Shaping a nanobody interface on a dinitrogenase cofactor biosynthesis domain

The surface this nanobody covers is a patch of strands, helices and loops where hydrophobic side chains lie among charged ones. It belongs to the dinitrogenase iron-molybdenum cofactor biosynthesis domain-containing protein of Methylotuvimicrobium alcaliphilum. All structures and outcomes here are computed from models of the interface, not measured.

Target sequence: MTMKIAVASQNRKEVTGHTGRCRKFWIYRVEHESVTGKEILELTKEQSFHETSRLEPTPLDDINVLICGGIGDGLARRLAEKNIKVLVTKMIEPDLAIEAFLKGTLKTEPIEHHEHKH

Starting nanobody: QVQLVESGGGLVQAGGSLRLSCAASGRTSDLDTMGWFRQAPGKEREFVAAIQLIFGRTYYADSVKGRFTISRDNAKNTVYLQMNSLKPEDTAVYYCAASEKYDIDREGVGSYDYWGQGTQVTVSS

Backbone model:
Amino acid sequence: MTMKIAVASQNRKEVTGHTGRCRKFWIYRVEHESVTGKEILELTKEQSFHETSRLEPTPLDDINVLICGGIGDGLARRLAEKNIKVLVTKMIEPDLAIEAFLKGTLKTEPIEHHEHKH
Amino acid sequence: QVQLVESGGGLVQAGGSLRLSCAASGRTSDLDTMGWFRQAPGKEREFVAAIQLIFGRTYYADSVKGRFTISRDNAKNTVYLQMNSLKPEDTAVYYCAASEKYDIDREGVGSYDYWGQGTQVTVSS
């Protein structure tokens, strides 16, 4: 069984900080802790997390892990209910973030929870 | 917050087996590692085993390798410690621990954010 890891990457070059409005995701297929495939997944505007409710299916529902530069608490809870692990990182390059994740060395940031308002 | 509750401790003869369980509740989606530590009377709390929740990688103290197995269920909210070939020196209070950080020193007590209340394991000779 493969693991699928999504990296939010709106410009296809860098990890994106606002996951709810992001429509482009690098999808990495991983087998035995090695990358076996990489492809871009582009959501339509109507498929974005911003435009869909927590009960609506999305093309990202089959991923195991999402790596991003930032995510709101509501979306993080929505993904957790679908058994999707979310990791927030300051790493800029998607390939390097995946490499660090697979090595167990990815530095992560806390997900903002109910204690912050902006 | 996360709460951890251990179960499965008890009294067993040397050579016997026990299975400990640790049920996690609360914001468990933030957890990256769960593990077991133990503390015998008059000794410091020591590392026993850990499991990284994403890949299922397991880590063991040398003193328990080949005898103890850490695992988790498919729901990812419960971890287990199967303890076989138990020895009197395995007698201790066993604590479940969990961390929200992905890159940690898995053997260090200070790496873990949440702890259970402990469950007593007593191995008679």

Numbering runs sequentially along each chain and follows no antibody scheme. At the start, the binder's CDR1 loop meets target K85 and H113, CDR2 reaches target M3, E33, F101 and L102, and CDR3 lies along target F101 to K107. Each mutant is made from the running best and compared with it.

The first mutant combines T28I and K101E, and the predicted outcome is a loss of binding. Neither original residue has a steady contact with the target, yet the mutant cannot be placed on it reliably. The contacts do not explain the loss.

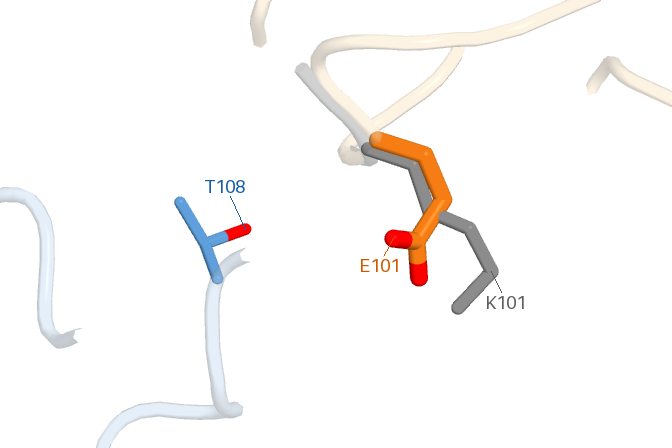
K101E near target T108, laid onto the earlier design's pose, with the old side chain gray, the new one orange and target residues blue. Dashes in these pictures mark polar contacts in a single prediction; the discussion ignores those that don't recur across predictions.

When R57S and Y102R go into the binder, predicted affinity falls. Binder R57 forms a salt bridge with target E33 and a hydrogen bond to the L102 backbone. Binder Y102 bonds to the backbone of target F101 and rests against F101, G104 and L106. The mutant has no dependable pose, and either change could be responsible.

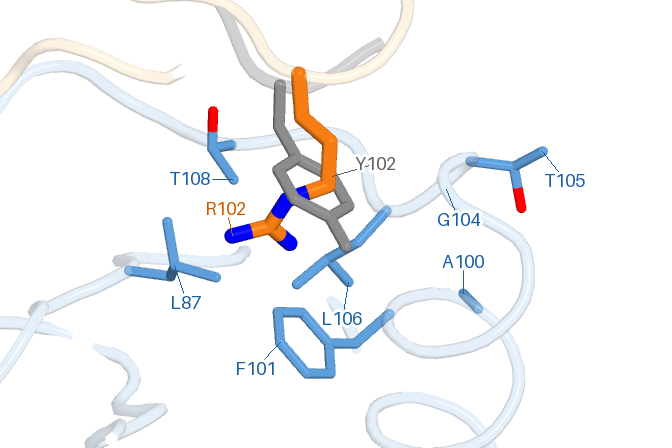
Y102R laid onto the earlier pose, among target L87, F101, G104 and L106.

As a result of I54Y and Y102P, computed affinity decreases. Binder I54 fits among target M3, K85 and F101. Tyrosine may crowd that space, while proline removes the ring at 102 and restricts the backbone. With the mutant's placement uncertain, both explanations remain inferences.

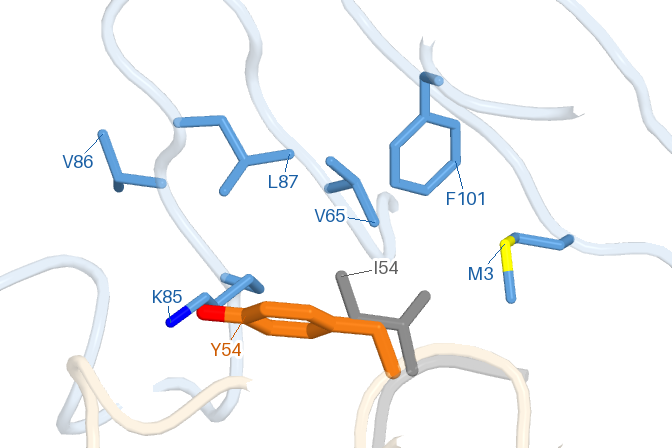
I54Y laid onto the earlier pose, among target M3, V65, K85, L87 and F101.

I54A alone is expected to weaken binding. Alanine lacks the branched chain that reaches target M3, K85 and F101, and no convincing complex forms in the model. This design appears to depend on that hydrophobic contact.

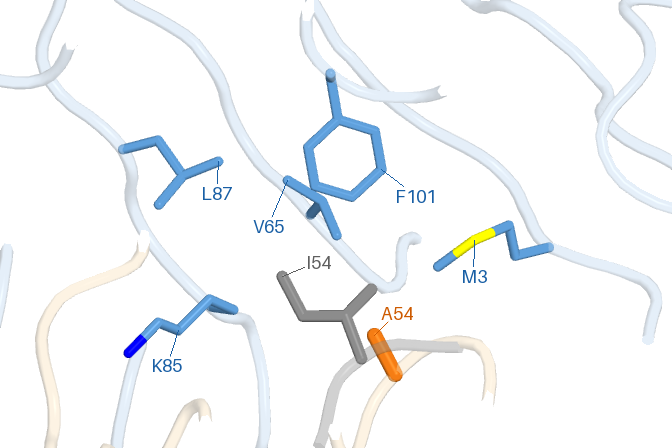
I54A with target M3, V65, K85, L87 and F101.

The F55L mutant is predicted to associate with the target more readily than the running best. Phenylalanine touches target M3, E33, F101 and L102, whereas leucine keeps only F101 and L102. The smaller side chain may fit these hydrophobic helix residues more comfortably, so a wider reach need not be an advantage. F55L is carried forward.

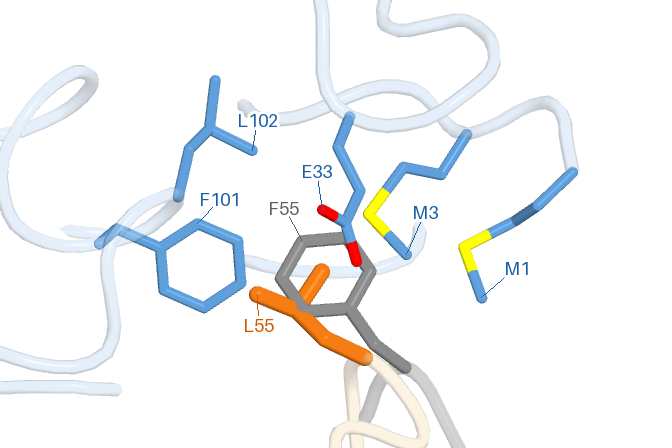
F55L with target M3, E33, F101 and L102.

The modelled outcome of R57K is no real change in binding. Lysine keeps the hydrogen bond to the backbone of target L102 but gives up the E33 salt bridge and a contact with K103. Binder D30 also loses its backbone bond to target K85. These interactions seem to contribute little on balance, and the running best retains R57.

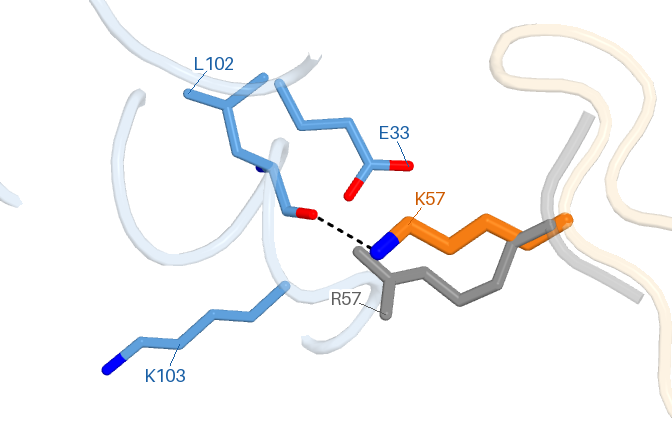
R57K with target E33, L102 and K103.

When I54A goes into the binder that now carries L55, predicted affinity falls sharply. Isoleucine here lies against target K85, L87 and F101, and without it the binder has no settled position. Leucine next door apparently cannot make up for the missing bulk.

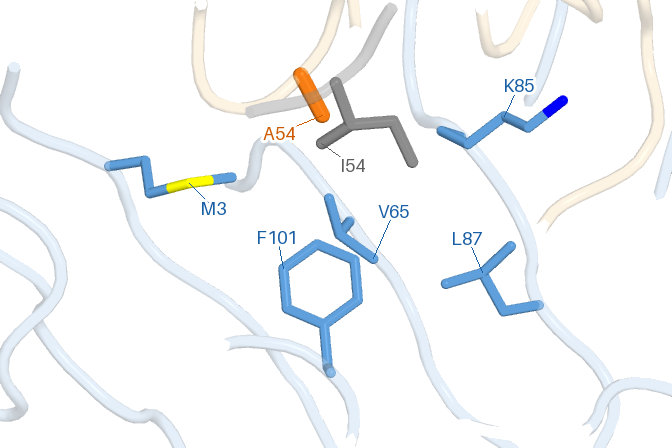
I54A beside target M3, V65, K85, L87 and F101.

As a result of Y102A, computed affinity decreases greatly. The tyrosine spreads across target F101, G104, L106 and T108 and hydrogen-bonds to the F101 backbone. Alanine has neither the broad ring nor the hydroxyl, and the pose becomes unreliable. This single change points to binder Y102 as an anchor.

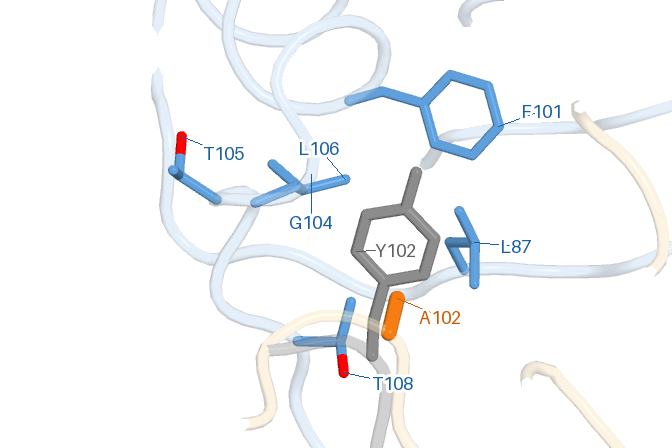
Y102A with target L87, F101, G104, L106 and T108.

D30S with D103N is expected to weaken binding. Binder S30 keeps the backbone bond to target K85 but loses target H113, as does binder R27. Binder N103 still touches target T105 but, being neutral, cannot form the salt bridge with K107. Elsewhere, binder S29 gains a bond to the target A80 backbone, binder I54 reaches target M3 and V65, and binder R27 escapes the like charge of target R77. These gains evidently fall short, though the cost cannot be assigned to one change.

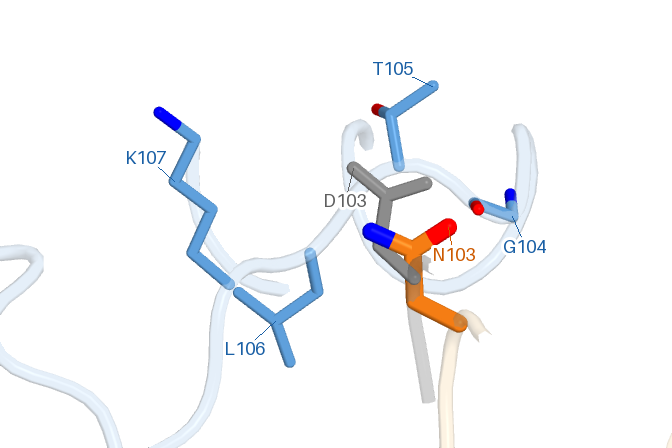
D103N with target G104, T105, L106 and K107.

The E100I mutant is modelled as binding more readily than the running best. Neither side chain holds a steady contact with the target, but binder Y102 gains target L87, while binder D30 loses its backbone bond to target K85. The benefit may be indirect, with isoleucine adjusting how CDR3 presents its tyrosine. E100I joins F55L in the running best.

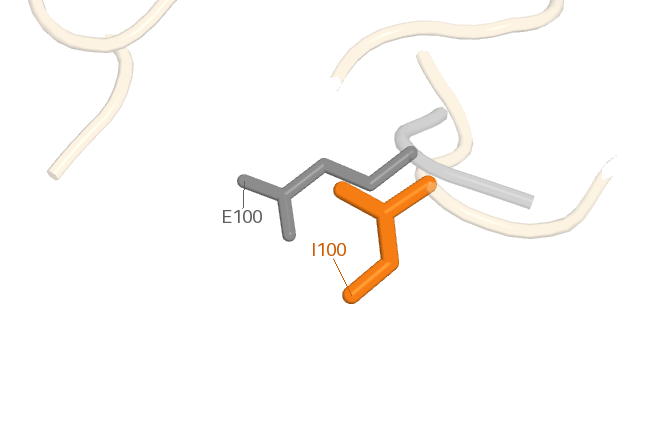
E100I, with no target residue close enough to be drawn.

The predicted outcome of K101Y is a large loss of binding. Binder K101 only grazes target T108. Tyrosine makes a new contact with target P110, but binder Y102 loses L87. Accommodating the new ring may shift its neighbor out of a better position.

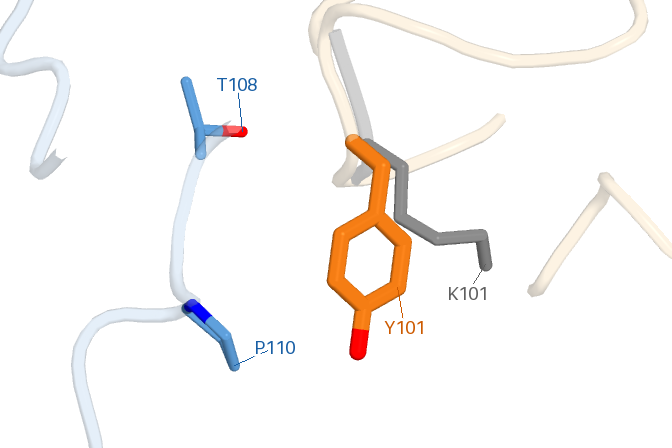
K101Y with target T108 and P110.

When I54A is put into the design carrying L55 and I100, modelled affinity falls steeply. The isoleucine that meets target K85, L87 and F101 is cut back, and again no trustworthy pose emerges. The change in CDR3 does not appear to relieve the dependence on this contact.

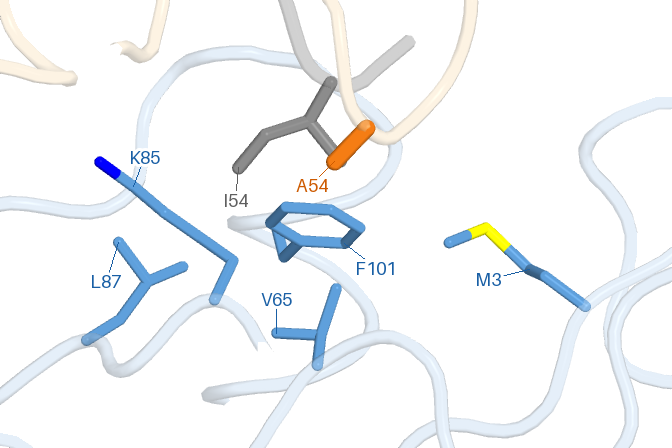
I54A facing target M3, V65, K85, L87 and F101.

As a result of D30Y, predicted affinity decreases. Aspartate lies against target H113 and hydrogen-bonds to it, whereas tyrosine bonds to target D73 and touches I111. Binder R27 also stops resting on target H113, and binder Y102 loses target L87. The new partners seem a poor exchange for the old arrangement.

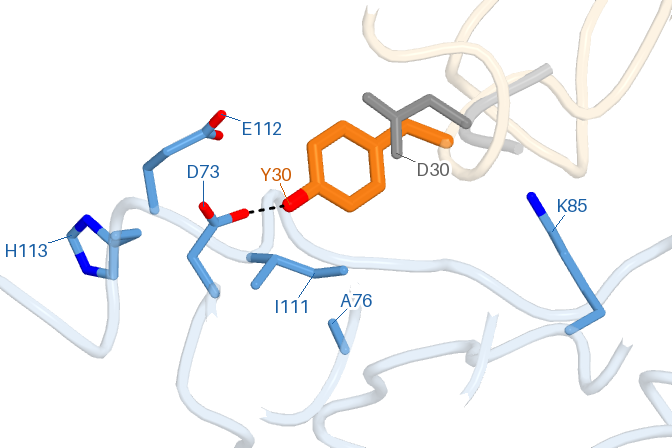
D30Y with target D73, A76, K85, I111 and H113.

I54A together with K101Y is expected to weaken binding greatly. The pair trims the side chain against target K85, L87 and F101 and adds a ring near T108, leaving the binder's placement in doubt. Each change is unfavorable alone, and neither rescues the other.

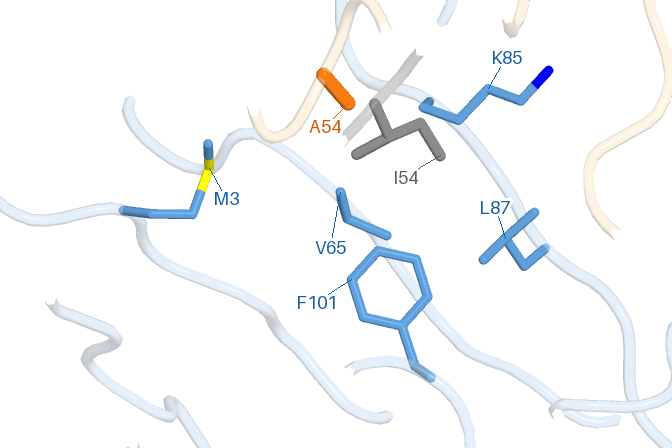
I54A near target M3, V65, K85, L87 and F101.

The mutant with D32L and I54A is predicted to associate far more readily than the running best. Binder position 32 trades its salt bridge with target K85 for nonpolar contact with L87 and T108. Binder A54 still touches target K85 and F101, though no longer L87. The backbone bond from binder S29 to target K85 gives way to one from T28, binder Q52 bonds to the target G104 backbone, and binder L53 settles against target K85.

Since I54A alone fares badly in the same background, D32L accounts for the difference between those two mutants. A plausible reading is that leucine takes over the covering of target L87, allowing a small residue at 54 as the loops resettle. D32L is not tested alone, so whether alanine helps or is merely tolerated is unknown. Both changes are carried forward.

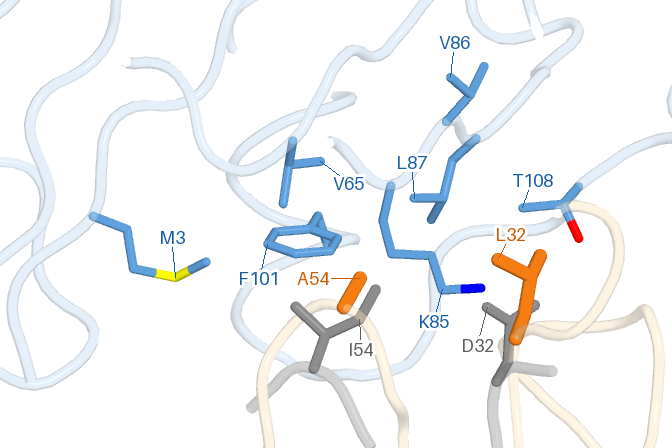
I54A and D32L with target K85, L87, F101 and T108.

The computed outcome of A54W with Y102N is a large loss of binding. Tryptophan may be too big for the space beside target K85 and F101. Asparagine is unlikely to replace a tyrosine that spans target L87, F101, G104 and L106. The model finds no clear pose, and the two effects cannot be separated.

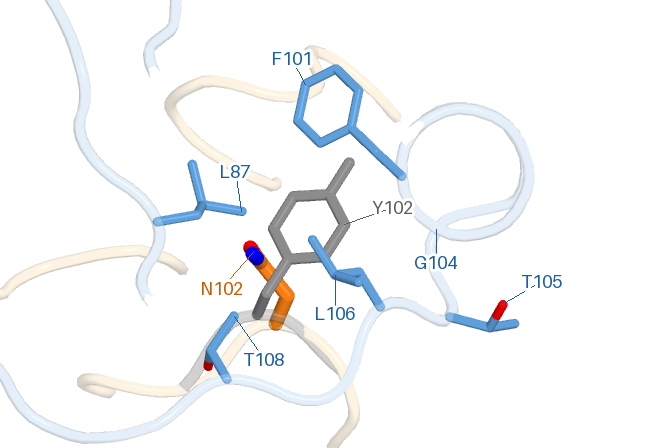
Y102N laid onto the earlier pose, among target L87, F101, G104, L106 and T108.

When L55M goes into the binder, predicted affinity holds. Methionine keeps target F101 and L102 and also reaches E33, while binder R57 gains contact with target K103. Either aliphatic side chain seems to serve, and the running best keeps L55.

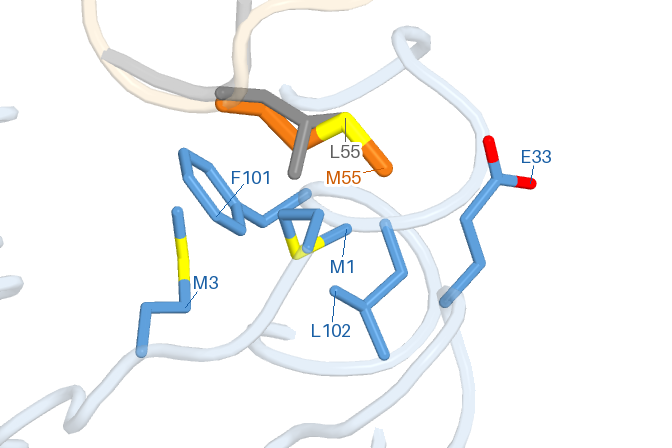
L55M with target M3, E33, F101 and L102.

As a result of S29R and D30F, modelled affinity decreases sharply. Binder S29 only brushes target A76, A80, K85 and I111, and arginine brings bulk and positive charge near that lysine. Phenylalanine cannot make the side-chain hydrogen bond from binder D30 to target H113. Either could explain why the mutant lacks a reliable placement.

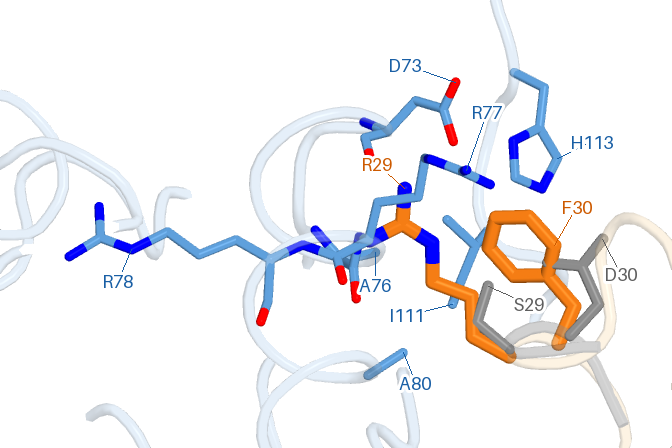
S29R and D30F laid onto the earlier pose, near target A76, R77, A80, I111 and H113.

The best design overall carries D32L, I54A, F55L and E100I. It is predicted to bind far better than the starting nanobody, and its interface is modelled with confidence.

Final sequence: QVQLVESGGGLVQAGGSLRLSCAASGRTSDLLTMGWFRQAPGKEREFVAAIQLALGRTYYADSVKGRFTISRDNAKNTVYLQMNSLKPEDTAVYYCAASIKYDIDREGVGSYDYWGQGTQVTVSS

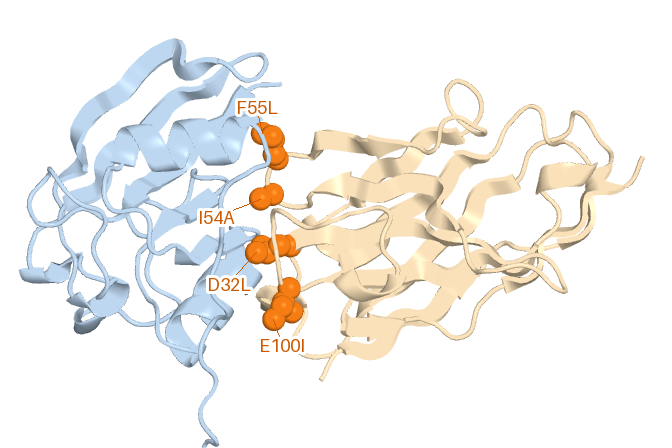
The whole final complex, with the target pale blue, the binder pale orange and the side chains changed by D32L, I54A, F55L and E100I as orange spheres.

The predictions favor a binder that covers the hydrophobic surface around target L87, F101, L102 and L106 and hydrogen-bonds to the backbone beside it. Binder Y102 does both, and every mutant replacing it fares worse. Positions 32 and 54 are best chosen together: with aspartate at 32, isoleucine is favored over alanine at 54, but the best pairing seen is L32 with A54. Position 55 favors leucine over phenylalanine, with methionine doing about as well as leucine. Position 100 favors isoleucine over glutamate, and in the final model it touches target P110.

Around that center, the predictions favor keeping binder D30 against target H113 and binder D103 opposite target K107, although the latter is changed only as part of a pair. At 57, either arginine or lysine supplies the bond to the target L102 backbone. Target K85 can be held by the backbone of binder T28 and L31 and by contact with L53 and A54, with no need for a salt bridge. The changes to avoid are removing the tyrosine at 102, shrinking 54 without accompanying support from 32, and placing tyrosine at 30 or 101. Large rings at 54 also look unfavorable, though that evidence comes only from paired changes.